# Stepwise substitutions in a minibinder against YozK

The target is the DNA repair protein homolog YozK from Bacillus subtilis.

Target sequence: MTDYSQFPRENILCVDMKSFYASVSAVAMGLNPLTCYLAVVGNTDRQGSVVLAASPALKKDFGIKTGSRLFEIPEDPRIYIVNPQMKLFIRVSTEITKLFYRFVPEKCVHTYSID

Starting minibinder: QEPSVRIVMQSPNVYVFEIRGWSDKKVRKLQKEIDKMLRERFPNMEVSIIWLPSTSKDYDKDLRELFEIAVKLSKENQ

All structures and effects on binding described here are computed predictions, not measurements.

## Step 1: R41V

R41V, in the binder's first helix, leaves predicted affinity about the same. Arg41 rests against target Leu99, which the shorter valine hardly reaches, suggesting that this contact matters little. The starting design remains the running best.

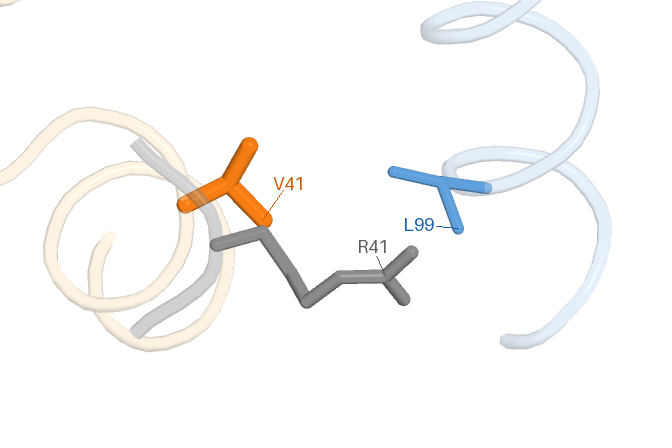
R41V beside target Leu99, with the old side chain gray, the new one orange and target residues blue. The close-ups each come from a single predicted structure, whose polar contacts are dashed; the text follows the consensus of the predictions, so the two can differ.

## Step 2: S48K, W51T, L73Q and S74R

Combining S48K and W51T in the third strand with L73Q and S74R in the second helix is neutral in the calculation, so none is kept. Lys48 preserves serine's contacts, while Thr51 loses tryptophan's hydrogen bond to target Asn11. Gln73 takes over contact with target Asp16 and Lys18 from position 74, where arginine now forms a salt bridge with target Asp115. Gains and losses may cancel.

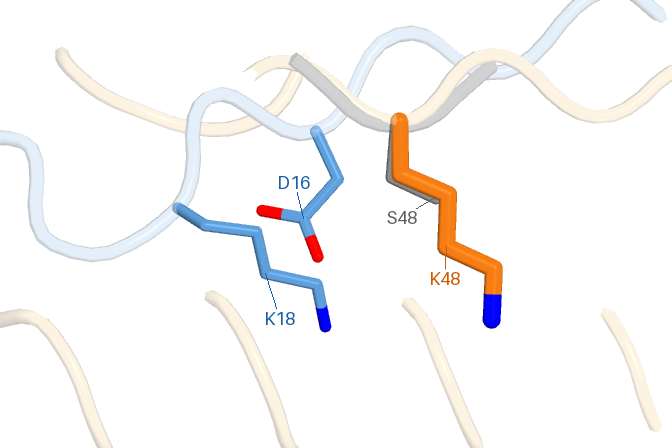
S48K with target Asp16 and Lys18.

## Step 3: E46L

The loop substitution E46L is expected neither to help nor to hurt, and is set aside. Leucine adds nonpolar contact with target Leu34 and Pro56. Both residues hydrogen-bond to target Lys18 through the backbone, which may matter more here than the side chain.

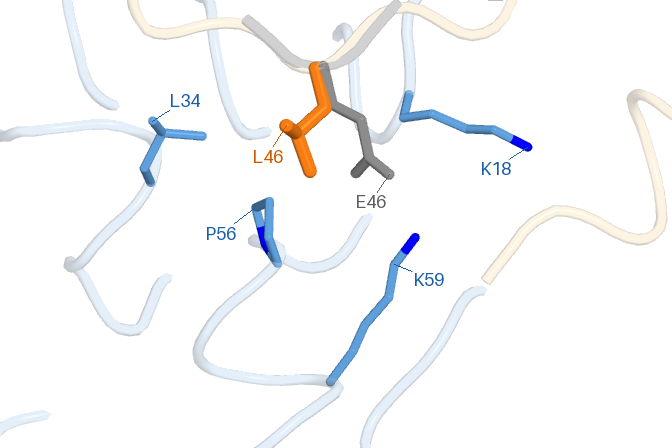
E46L with target Lys18, Leu34, Pro56 and Lys59.

## Step 4: M9F

With M9F in the first strand, the modelled interaction is essentially unchanged. Met9 touches target Thr111 and pairs with the backbone of His110 and Tyr112; phenylalanine meets target Ile114 instead. This strand seems to have several comparable placements. Met9 stays.

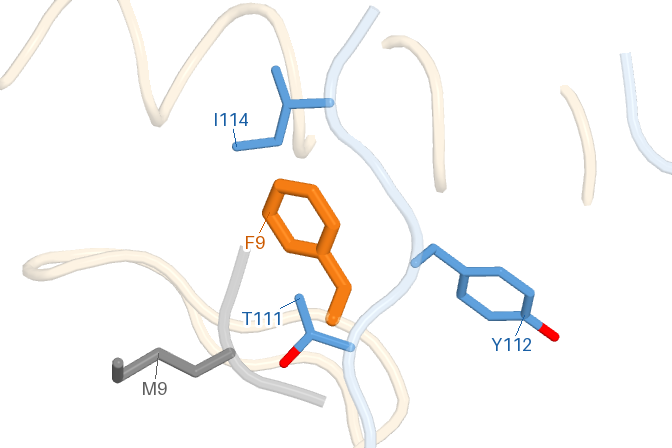
M9F with target Thr111, Tyr112 and Ile114, the old binder laid onto the new pose.

## Step 5: K57Q

K57Q, in the loop before the second helix, makes no appreciable difference to predicted affinity. Lysine lies against target Phe7, whereas glutamine finds no lasting partner, so that contact appears dispensable. The starting design is still the running best.

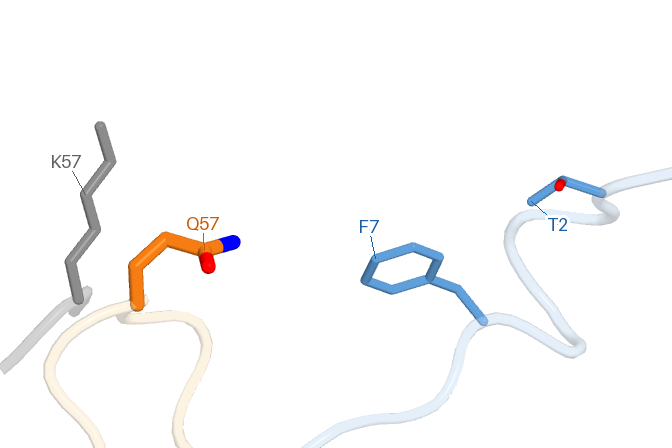
K57Q with target Thr2 and Phe7.

## Step 6: P12I

P12I, in the loop between the first two strands, is expected to enhance affinity greatly. Isoleucine retains proline's contacts with target Phe20, Tyr21 and Phe89 and its backbone hydrogen bond to Ser93, and also reaches Ile90. The branched side chain may fill this hydrophobic patch better, though a new hydrogen bond from binder Gln10 to target Thr97 could contribute. This becomes the running best.

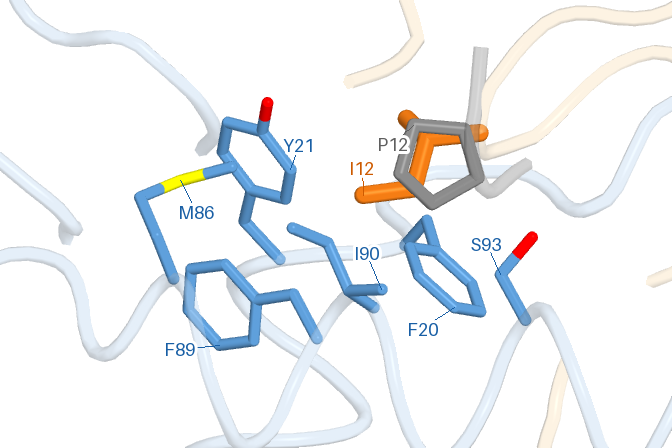
P12I with target Phe20, Tyr21, Met86, Phe89, Ile90 and Ser93.

## Step 7: Y15W

With Y15W in the second strand, the modelled interaction gets stronger. Tyrosine hydrogen-bonds to target Ser93; tryptophan bonds to Thr97 instead, keeps contact with Ile96 and Phe100, and adds Met17. Its larger ring plausibly covers more nonpolar surface while still offering a hydrogen-bond donor. Trp15 joins Ile12 in the running best.

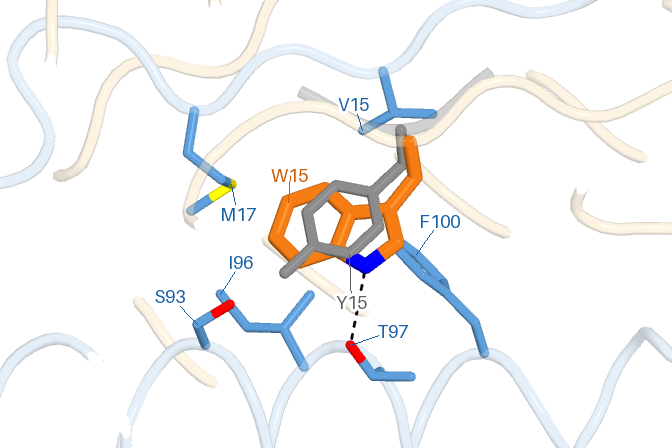
Y15W with target Val15, Met17, Ser93, Ile96, Thr97 and Phe100.

## Step 8: W15R

W15R, at the same position, is expected to reduce affinity. Arginine hydrogen-bonds to target Ser93 and Thr97 but gives up Met17 and Ile96. Polar bonds apparently cannot make up for losing the ring and placing a charge among hydrophobic residues. Trp15 is retained.

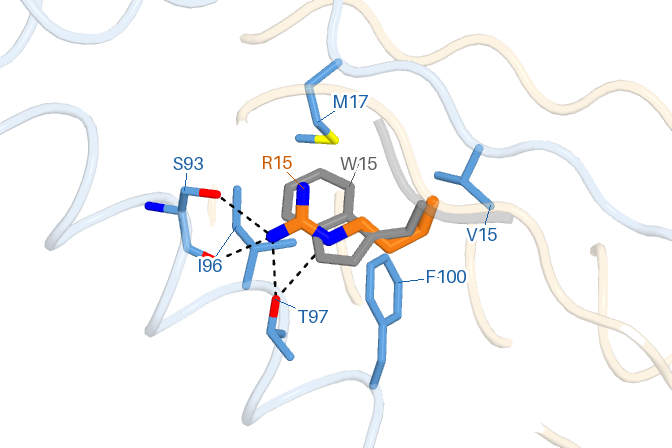
W15R with target Val15, Met17, Ser93, Ile96, Thr97 and Phe100.

## Step 9: R41W

R41W, in the first helix, leaves computed affinity level and is not adopted. In the running best, Arg41 forms a salt bridge with target Glu95 and touches Leu99; tryptophan keeps only the latter contact. Together with the valine result, this suggests a tolerant position.

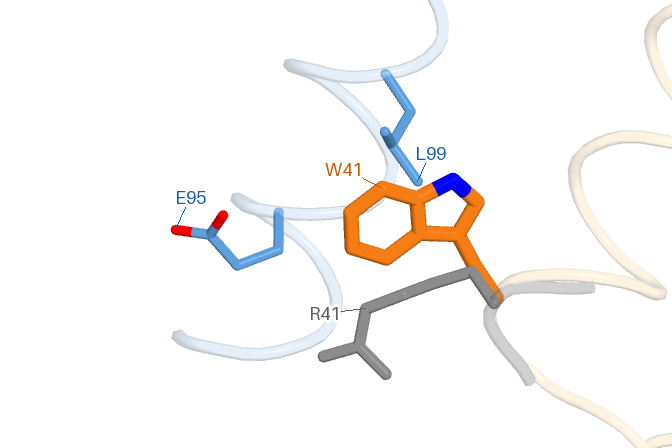
R41W with target Glu95 and Leu99.

## Step 10: M9F

M9F, now alongside Ile12 and Trp15, is neither favored nor disfavored by the calculation. In this background, methionine and phenylalanine both lack a persistent target contact, which probably explains the indifference. The running best is unchanged.

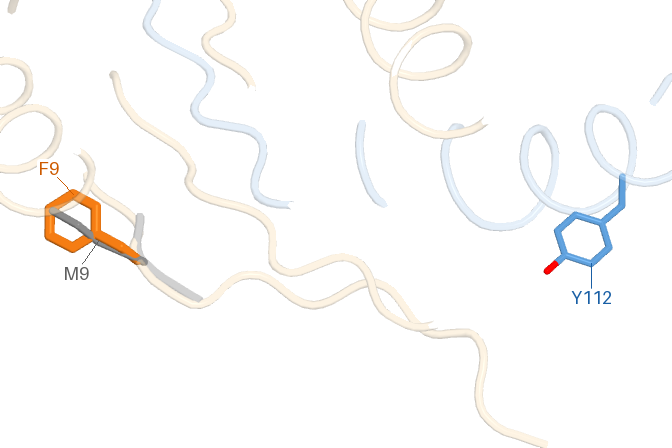
M9F with target Tyr112.

## Step 11: I7L

The first-strand substitution I7L has little effect on predicted affinity and is dropped. Isoleucine only grazes target Phe100, and leucine only brushes target Tyr101, so neither seems to contribute much.

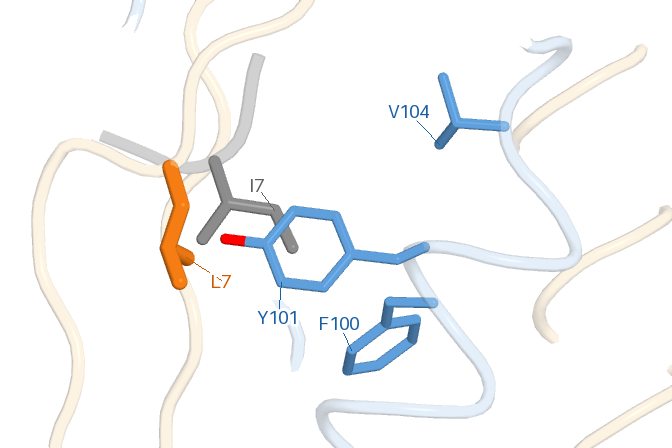
I7L with target Phe100, Tyr101 and Val104.

## Step 12: N77L

N77L, at the end of the second helix, is expected to hurt. Asparagine lightly touches several target residues, including Asp16 and Ser19, while leucine settles against Tyr21 and Met86. Meanwhile, binder Leu30 and Glu33 lose target Phe103. The local hydrophobic gain may be outweighed by such distant losses. Asn77 stays.

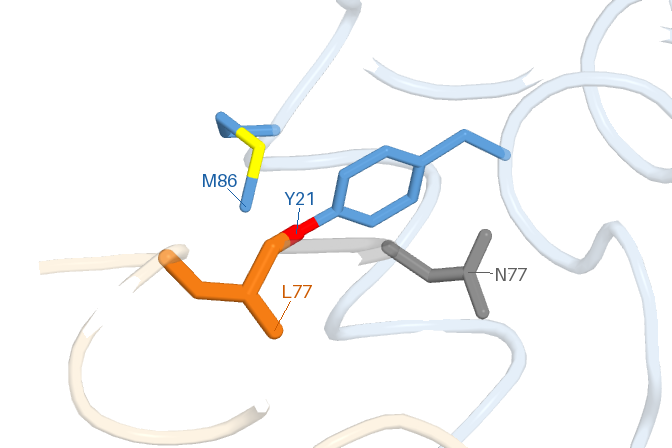
N77L with target Tyr21 and Met86, the old binder laid onto the new pose.

## Step 13: S11L, F17H, E46W and N77Q

Together, S11L, F17H, E46W and N77Q make the modelled interaction far weaker, and all are discarded. In the second strand, Phe17 pairs with the backbone of target Leu13 and lies against Val15 and Phe100; the more polar histidine holds none of these contacts. Leu11, in the first strand, picks up target Cys14 and His110, Trp46 keeps the loop's contacts, and Gln77 remains peripheral.

The binder also shifts, pulling Ile12 away from target Phe20, Tyr21 and Phe89. Losing Phe17 is a plausible cause, but this step cannot isolate it.

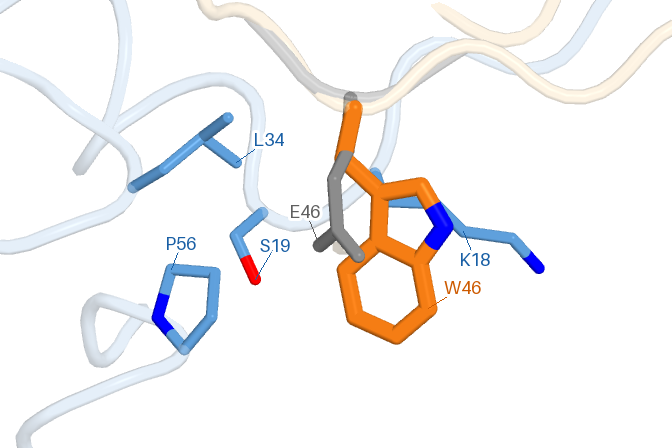
E46W with target Lys18, Ser19, Leu34 and Pro56.

## Step 14: I12P, M45F, L66F and F67L

The set I12P, M45F, L66F and F67L is slightly favored by the calculation and gives the new running best. In the loop before the third strand, Phe45 keeps methionine's contacts with target Met17, Ser23 and Val24 and adds Phe20, Val27 and Pro33. In the second helix, Phe66 touches target Ile12 and Cys14 as leucine did, and position 67 has no stable target contact either way.

The restored Pro12 retains target Ile90 but loses the aromatic cluster. Broader packing by Phe45 may offset this, although no single substitution can be credited.

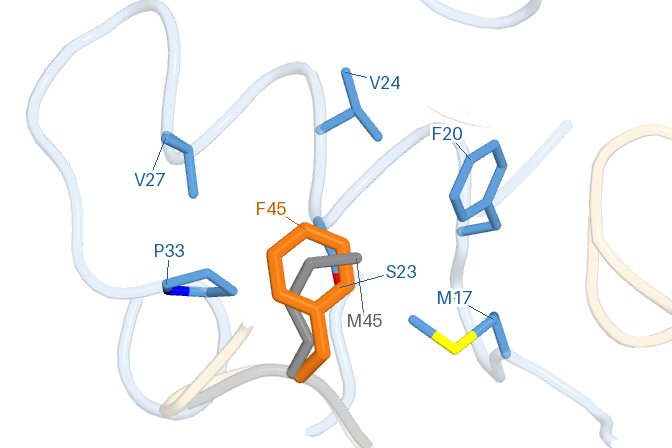
M45F with target Met17, Phe20, Ser23, Val24, Val27 and Pro33.

## Step 15: K75T

K75T, late in the second helix, is expected to reduce affinity slightly, so Lys75 stays. Both residues merely skim target Thr66, leaving the result unexplained by local contacts. Threonine's lower helix propensity is one possible factor.

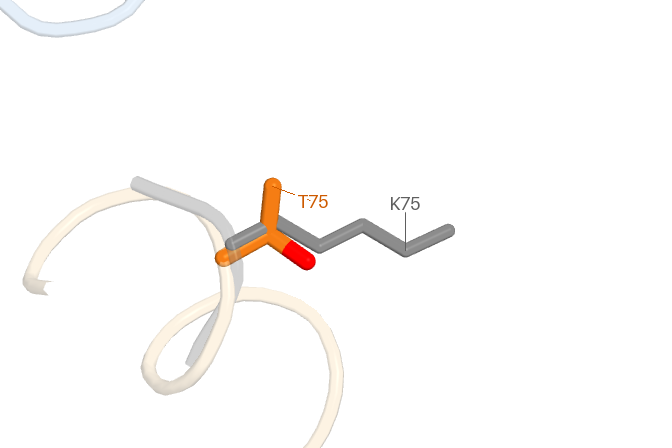
K75T, with no target residue close enough to be drawn.

## Step 16: M37L, N44E, V47I and S54N

With M37L, N44E, V47I and S54N, the modelled interaction gets weaker, and the running best stands. In the first helix, Leu37 trades target Phe100 for Arg102. In the following loop, Glu44 gains a hydrogen bond to target Asn32, while Ile47 and Asn54 preserve their third-strand contacts. Binder Pro12, Phe42 and Phe45 also lose some hydrophobic packing, which may contribute, but the substitutions' effects cannot be separated.

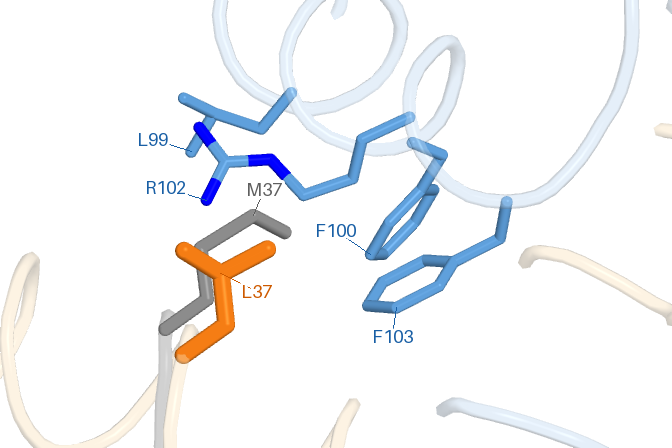
M37L with target Leu99, Phe100, Arg102 and Phe103.

## Step 17: R6E

The first-strand charge reversal R6E is slightly disfavored by the calculation and is not kept. Arginine lies against target Tyr112; glutamate moves to Cys108 and His110, hydrogen-bonding to the latter. Binder Leu52 and Leu63 lose contact with target Ile12, which may cost more than the new bond provides.

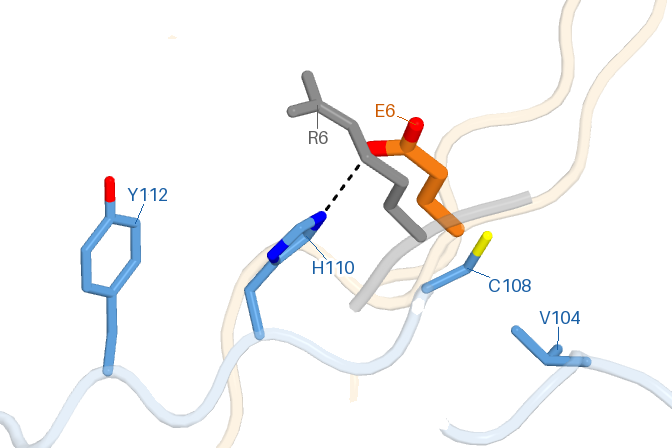
R6E with target Val104, Cys108, His110 and Tyr112.

## The final design and what YozK wants from a binder

The overall best design comes from step 14 and has far higher predicted affinity than the start. It carries Y15W, M45F, L66F and F67L, with position 12 back to proline.

Final sequence: QEPSVRIVMQSPNVWVFEIRGWSDKKVRKLQKEIDKMLRERFPNFEVSIIWLPSTSKDYDKDLREFLEIAVKLSKENQ

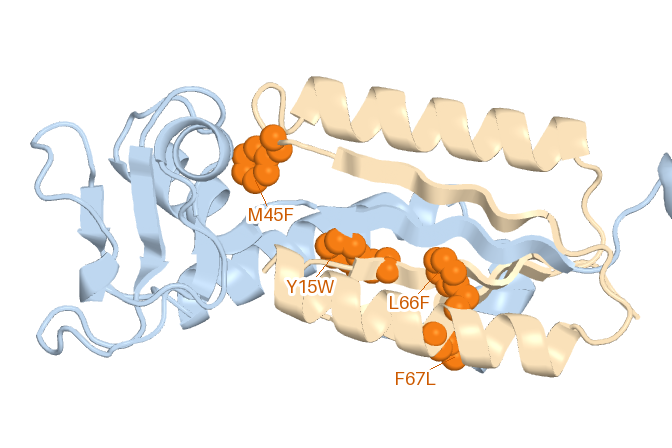
The final complex, with the target pale blue, the binder pale orange and side chains that differ from the start as orange spheres.

The predictions favor a binder whose second and third strands pair with the backbone of the target strand from Glu10 to Met17, surrounded by hydrophobic side chains. Binder position 15 prefers a large aromatic hydrogen-bond donor: tryptophan outperforms tyrosine and arginine. Binder Phe17, Ile34 and Met37 cover target Phe100. Near target Phe20, nonpolar bulk is favored, either as isoleucine at binder position 12 or, on the evidence of a combined change only, phenylalanine at 45. The two were never tried together.

The calculations argue against arginine at binder position 15, leucine at 77 and combinations that strip away hydrophobic contacts at 12, 17 or 37. They mildly disfavor glutamate at 6 and threonine at 75. Single substitutions at 7, 9, 41, 46 and 57 change little, even where they add contacts.